# Side-chain swaps in a nanobody against an EthD domain protein

The target is an EthD domain-containing protein from an uncultured Rubrobacteraceae bacterium. Its binding site combines a helical surface, bearing both hydrophobic and acidic side chains, with a strand whose backbone is available for hydrogen bonding.

Target sequence: MTKAMFTLYRRTDMSGDQFRDYWQNTHALIAVKMPGLKKYVQNHALATEEGEPPIAGIAEVYFDSVETMQDALSSPEGEAAIADLQNFTDAEKTTTVVVDEVEVV

The starting binder is a nanobody of 124 residues: QVQLVESGGGLVQAGGSLRLSCAASERIGRFMAFGWFRQAPGKEREFVAAISWIGGRTDYADSVKGRFTISRDNNKNTISLQMNSLKPEDTAVYYCAADLSTYELRDEEYYDHWGQGTQVTVSS

Predicted starting complex, target first:
Amino acid sequence: MTKAMFTLYRRTDMSGDQFRDYWQNTHALIAVKMPGLKKYVQNHALATEEGEPPIAGIAEVYFDSVETMQDALSSPEGEAAIADLQNFTDAEKTTTVVVDEVEVV
Amino acid sequence: QVQLVESGGGLVQAGGSLRLSCAASERIGRFMAFGWFRQAPGKEREFVAAISWIGGRTDYADSVKGRFTISRDNNKNTISLQMNSLKPEDTAVYYCAADLSTYELRDEEYYDHWGQGTQVTVSS
């Protein structure tokens, strides 16, 4: 399976709880509508005694192929999901990598 | 098969402006990063500017920062490079490139798709 990983940064005008709530309960409903999406995983960074971490989380989206992923991201649903990132993330800082997942254990 | 086609090159006097465009044969939303690179005669190709799809994150070579602006237009399906305050050392063939990753925006080795280039000549 083809996977894209998105490193997400919290908007400076949102609390960590507001970021996590929006991602789980609002953004997720938008993101799961992408055509051909096989799996959507949210990795929420844990807060520490030091406060909120610099990276707020990592999103993972799974597709059957690079072509299926490209089709999904260029669809109206994919464009809506990307556009929604500005509502809870510092989208300018977002980084993306496409990976081939190797499960070792 | 993805094709990228540059346009907007030409001859301009120093201090002038040009706007380059990069048209894609497929929707540009299929790619996560776009870059402009340039190659002067007898020199290696060098990074000029890049833009990521998500959030519009941009990066510029120090030599062009403040003078050049990269942008994308999903409605026109193009990536543009606005070049202001042009100097003779900006003379080069300019290439548009696209990739599925934003990991290394400056490194040409990470770009899988390239245009044929457009000539920019800046006269003194």

Numbering is sequential along each chain and follows no antibody scheme. All structures and effects described here come from computation rather than experiment.

At the outset, the binder's CDR1 reaches target Q70, D71, L73, S74 and T96. CDR2 lies against target F6, L73, I82 and T94, while CDR3 contacts target V66 and Q70 and pairs with the backbone of T96. Every swap is made in the binder, and each variant is built from and compared with the incumbent, the best design so far.

## G29→I and L100→I

This variant brings a loss of predicted affinity. In the incumbent, binder G29 grazes target L73 and S74, and binder L100 rests against target V66 and Q70. The variant cannot be placed reliably on the target, so its contacts are unknown, and neither swap can be blamed alone.

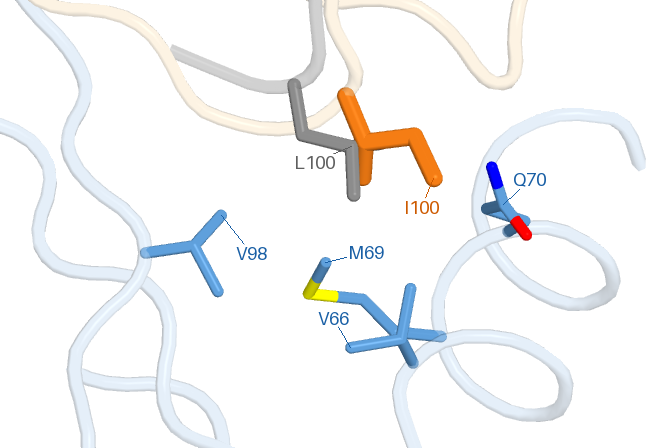
L100→I is overlaid on the incumbent's pose near target V66, M69, Q70 and V98, with the old side chain gray, the new one orange and target residues blue. The close-ups each come from a single predicted structure, whose polar contacts are dashed; a bond that most other predictions lack is treated as absent in the text.

## R30→Y

R30→Y is likely a setback. Binder R30 hydrogen-bonds to target Q70 and forms a salt bridge with D71, whereas the variant has no dependable binding geometry. Tyrosine carries no positive charge, which suggests that the lost pairing with the aspartate matters.

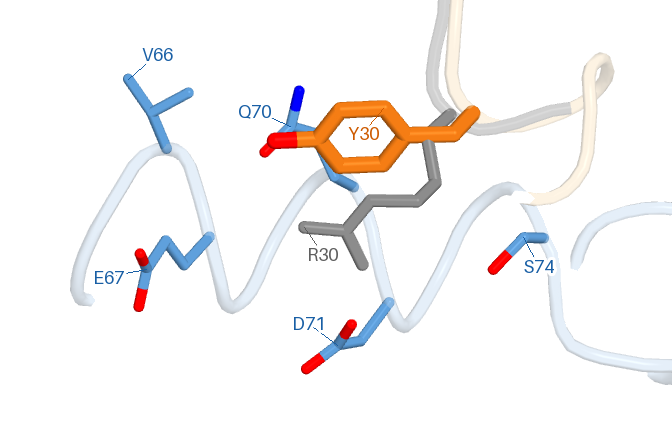
R30→Y is overlaid on the incumbent's pose near target Q70, D71 and S74.

## G29→H, M32→T and G55→Y

Predicted affinity for this variant goes down. Binder M32 lies against target L73 and T96, while binder G55 skims target A91 and E92. Shortening the methionine or replacing two glycines with rings could each disturb the fit, but the modelled complex is too uncertain to distinguish these causes.

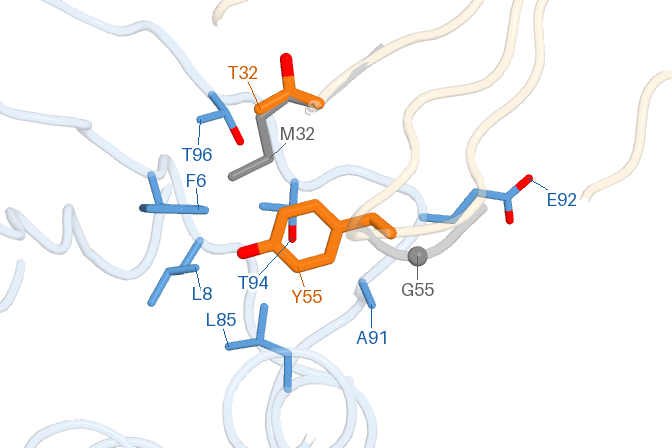
G55→Y and M32→T are overlaid on the incumbent's pose near target A91, E92 and T96.

## S101→Q

Swapping in glutamine is expected to leave the nanobody a weaker binder. Binder S101 hydrogen-bonds to the backbone of target T96, and no reliable placement emerges once it is replaced. Glutamine can also form hydrogen bonds, but may be too long to do so this close to the strand.

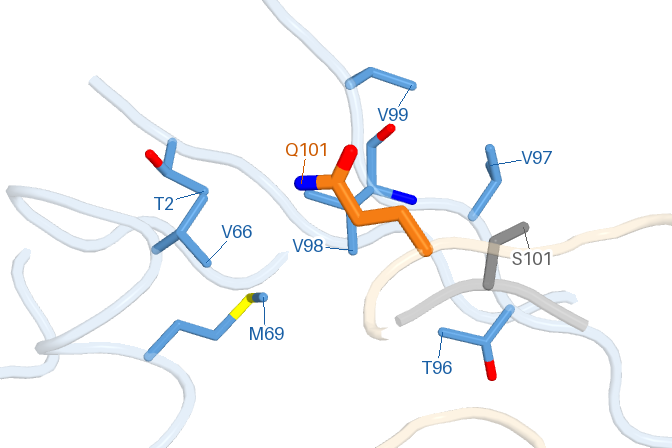
S101→Q is overlaid on the incumbent's pose near target T96, V97 and V98.

## W53→Y

Predicted binding strength for the W53→Y variant is far higher than for the incumbent. Tryptophan contacts target L73 and I82, whereas tyrosine keeps only I82. Elsewhere, binder M32 also loses target L73, binder R57 gains a hydrogen bond to the backbone of target E92, and binder S101 now bonds to the backbone of target V98.

The smaller ring may let the loops settle more favorably along the strand, since its own contacts do not explain so large a gain. This variant becomes the incumbent.

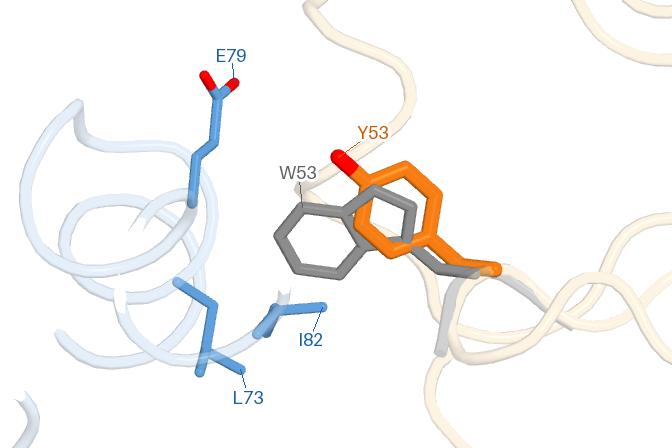
W53→Y is shown with target L73, E79 and I82.

## Y53→G and S101→T

This pair produces a large loss of predicted affinity. Glycine removes the ring that meets target I82, and threonine adds a branch where serine bonds to the backbone of target V98. Either could be responsible, and the new contacts cannot be assigned.

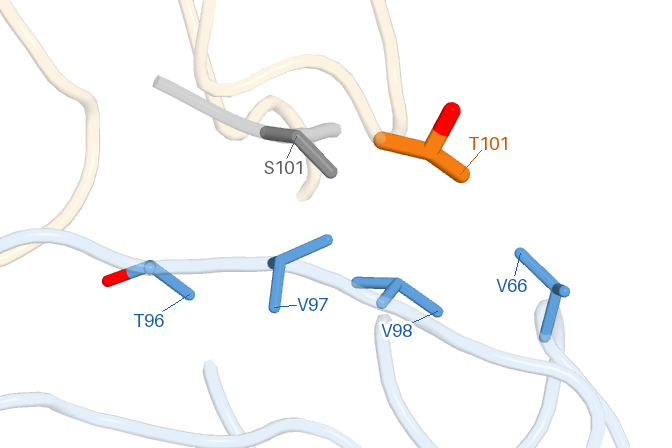
S101→T is shown with target V66, T96, V97 and V98.

## R30→Q, R57→K and S101→E

These swaps are likely a major setback. They alter three polar anchors: binder R30 at target Q70 and D71, binder R57 at target E92, and binder S101 at target V98. The variant finds no convincing orientation, perhaps because it gives up a salt bridge while bringing a carboxylate toward backbone carbonyls.

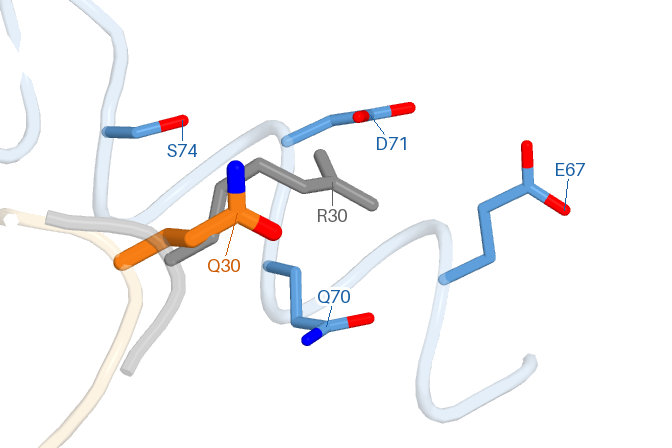
R30→Q is overlaid on the incumbent's pose near target E67, Q70 and D71.

## F31→W and S101→E

Predicted affinity for this variant falls sharply. Binder F31 only brushes target Q70, while binder S101 bonds to the backbone of target V98. A bulkier ring may distort CDR1, and charged glutamate cannot donate a hydrogen bond as serine does, but the resulting geometry is unresolved.

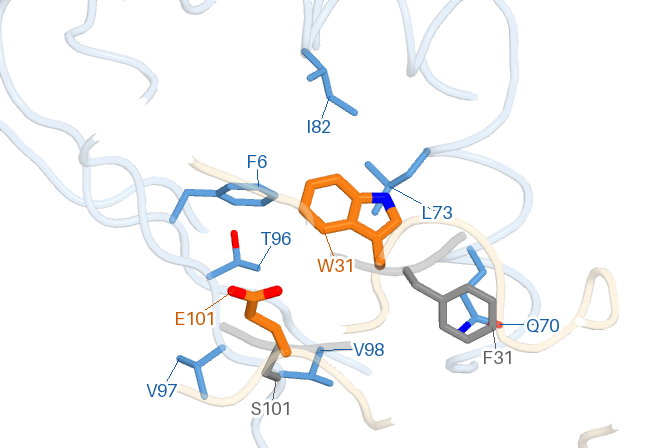
F31→W and S101→E are shown with target Q70, T96, V97 and V98.

## G55→M

Swapping in methionine is expected to leave a much weaker binder. Binder G55 makes only glancing contact with target A91 and E92, yet this swap alone leaves the complex poorly defined. The CDR2 turn may need glycine's backbone freedom, or may simply lack room for a side chain.

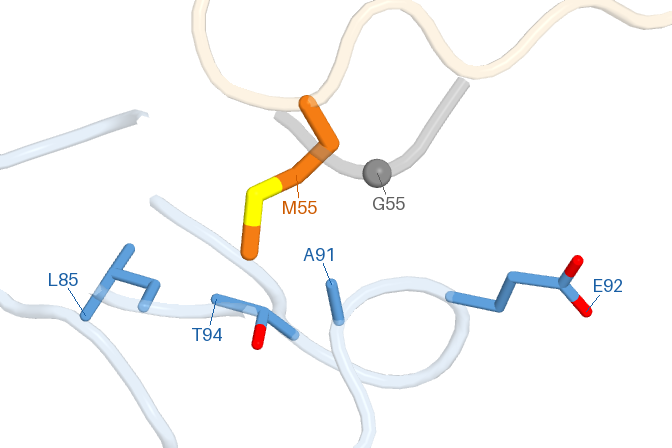
G55→M is shown with target L85, A91, E92 and T94.

## S101→Y

Modelled binding strength for S101→Y is far lower than for the incumbent. Serine holds its hydroxyl against the backbone of target V98, whereas tyrosine carries its own beyond a rigid ring. No trustworthy arrangement results, consistent with limited space beside the strand.

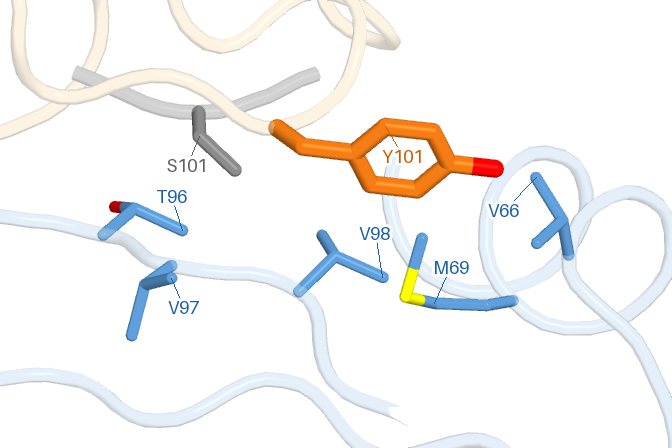
S101→Y is overlaid on the incumbent's pose near target V66, M69 and V98.

## M32→T and Y103→N

This variant shows a large loss of predicted affinity. Binder M32 rests on target T96, which binder Y103 touches lightly. Both replacements are smaller and polar and may withdraw support around the strand, although their positions on the target remain uncertain.

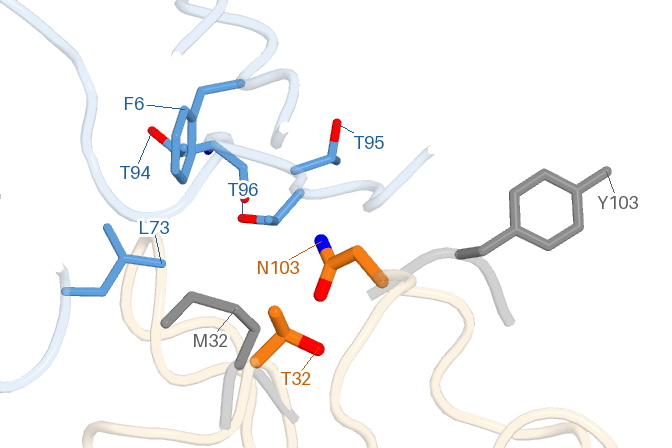
Y103→N and M32→T are overlaid on the incumbent's pose near target T94, T95 and T96.

## G29→K, Y53→L and I54→P

This combination is likely a severe setback. Binder G29 lies near target L73 and S74, binder Y53 meets target I82, and binder I54 nestles among target F6, I82 and T94. Proline could reshape that hydrophobic contact, but with three swaps and no credible complex, the cause stays open.

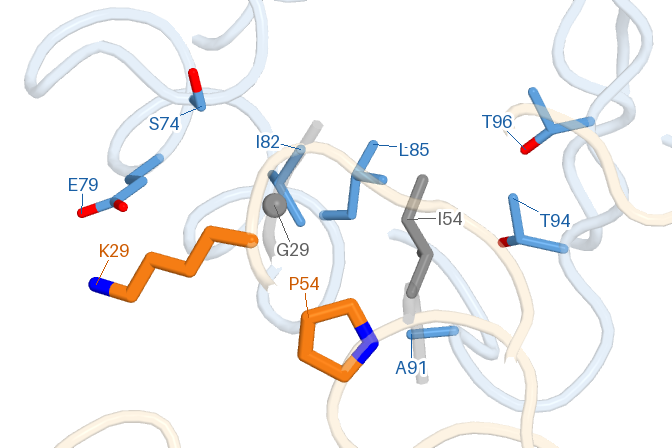
I54→P and G29→K are overlaid on the incumbent's pose near target S74, E79, I82 and T94.

## G29→S and T102→S

Predicted affinity for this variant goes up. Where glycine scarcely reaches the target, binder S29 contacts target S74 and E79 and hydrogen-bonds to the latter. Binder S102 keeps threonine's hydrogen bonds to the backbone of target T96, so the methyl group appears unnecessary for them.

Binder L100 also gains contact with target V66, while hydrogen bonds are lost from binder R27, R30 and S101 to target S74, Q70 and V98, respectively. The new bond to target E79 plausibly helps, but neither swap is tested alone. Both pass into the new incumbent.

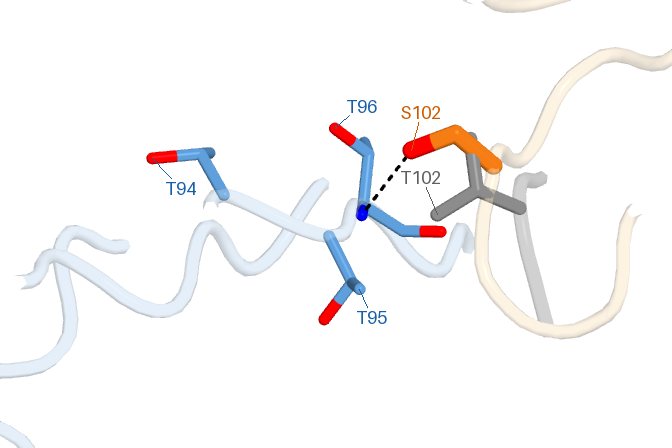
T102→S is shown with target T94, T95 and T96.

## S29→A, Y53→F and L100→M

These swaps are expected to leave a far weaker binder. Alanine removes the hydroxyl that bonds to target E79, phenylalanine removes another from the ring beside target I82, and methionine changes the shape presented to target V66 and Q70. Each looks conservative, yet together they yield no well-defined complex.

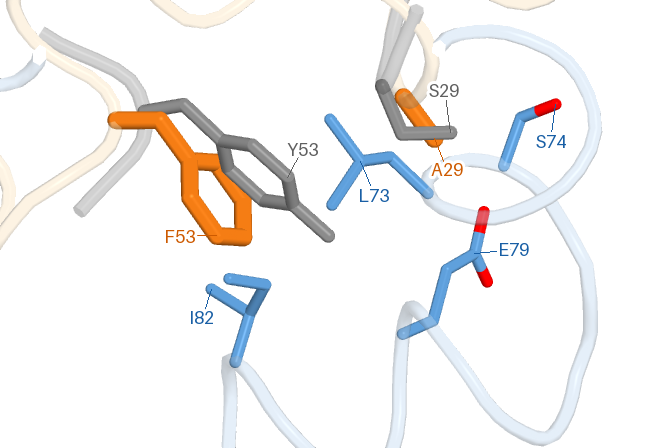
S29→A and Y53→F are overlaid on the incumbent's pose near target S74, E79 and I82.

## Y53→R, G55→I and R57→K

Computed binding strength for this variant is far below the incumbent's. The swaps put a charge by hydrophobic target I82, add bulk near target A91, and shorten the side chain that bonds to the backbone of target E92 and T94. Any of these could explain why the binder no longer docks convincingly.

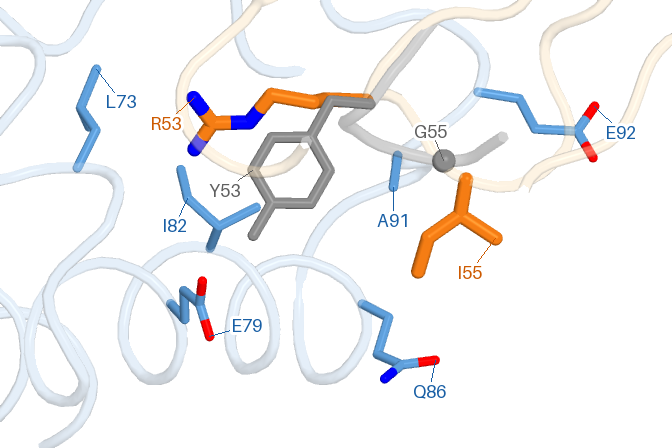
Y53→R and G55→I are overlaid on the incumbent's pose near target I82, A91 and E92.

## I28→L, F34→Y and S101→N

This variant brings a gain in predicted affinity. In the incumbent, binder S101 only skims target T96 and V97. Asparagine sits against target V97 and restores the hydrogen bond to the V98 backbone, suggesting that its short amide has a suitable reach. Binder R27 also gains contact with target E79.

Binder positions 28 and 34 make no persistent target contact before or after, but could influence loop shape, so the gain belongs to the set. All three swaps are carried forward.

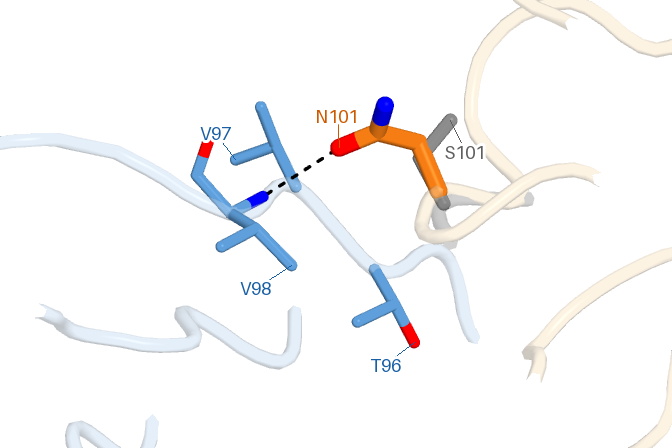
S101→N is shown with target T96, V97 and V98.

## R57→K, L100→R and Y103→F

These swaps are likely a large setback. Lysine lacks the branched guanidinium group that probably lets binder R57 bridge target E92 and T94. Arginine at binder position 100 brings charge toward target V66, while binder Y103 has only marginal contact with target T95 and T96 to lose. The variant's own contacts are indeterminate.

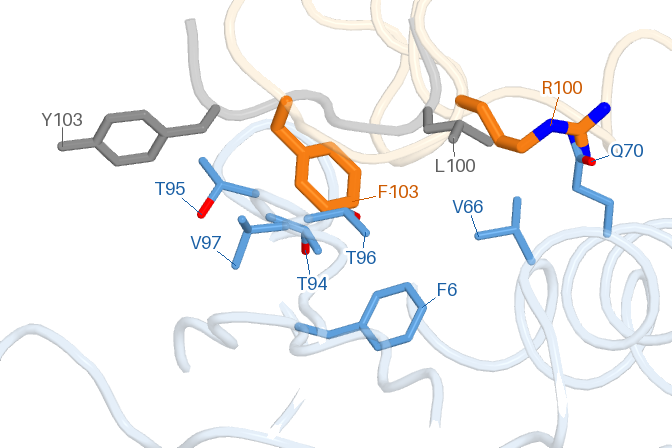
Y103→F and L100→R are overlaid on the incumbent's pose near target V66, Q70, T95 and T96.

## F31→L, G55→D and N101→I

Predicted affinity for this variant drops steeply. Leucine replaces a ring that grazes target Q70, aspartate introduces negative charge near target E92, and isoleucine has no polar side chain to offer the backbone of target V98. Without a reliable model of the complex, these remain possible explanations.

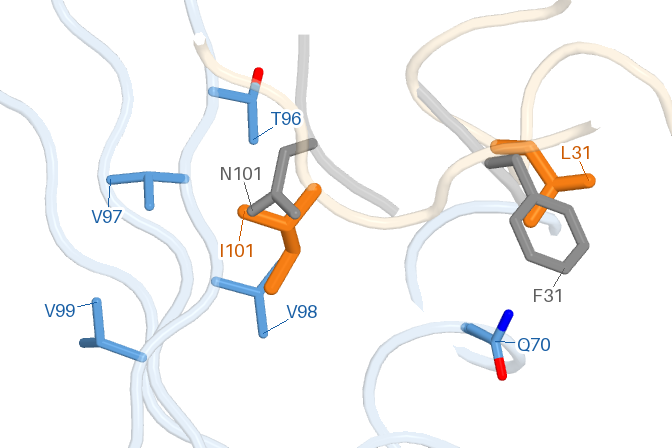
N101→I and F31→L are overlaid on the incumbent's pose near target Q70, V97 and V98.

## The resulting design

The best design overall carries I28→L, G29→S, F34→Y, W53→Y, S101→N and T102→S. Its interface is modelled with confidence, and it is predicted to bind far better than the starting nanobody.

Final sequence: QVQLVESGGGLVQAGGSLRLSCAASERLSRFMAYGWFRQAPGKEREFVAAISYIGGRTDYADSVKGRFTISRDNNKNTISLQMNSLKPEDTAVYYCAADLNSYELRDEEYYDHWGQGTQVTVSS

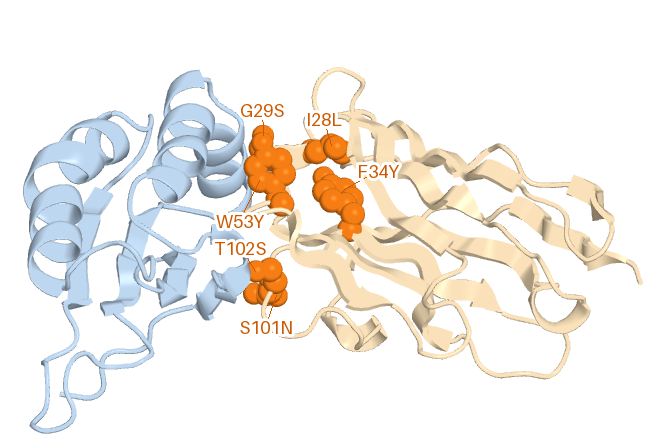
The whole final complex is shown with the target pale blue, the binder pale orange and the side chains that differ from the start as orange spheres.

## What the target wants from a binder

Along the target's helical surface, the predictions favor positive charges and hydrogen-bond donors in CDR1. Binder R30 forms a salt bridge with target D71, while binder R27 and S29 meet target E79 through a salt bridge and a hydrogen bond, respectively.

In CDR2 they favor tyrosine over tryptophan at position 53, the only gain traced to a single swap. Beside it, the preferred design keeps aliphatic I54 against target F6, I82, L85 and T94, glycine at binder position 55, and arginine at 57 to reach the target backbone. Lysine at 57 appears only in losing combinations, so its own effect is uncertain.

Along the target strand, the predictions favor short polar side chains, with binder N101 bonding to target V98 and binder S102 to target T96. Binder M32 and L100 supply hydrophobic contact nearby. The clearest changes to avoid, each unfavorable on its own, are tyrosine in place of binder R30, methionine in place of binder G55, and a long or bulky side chain such as glutamine or tyrosine at binder position 101.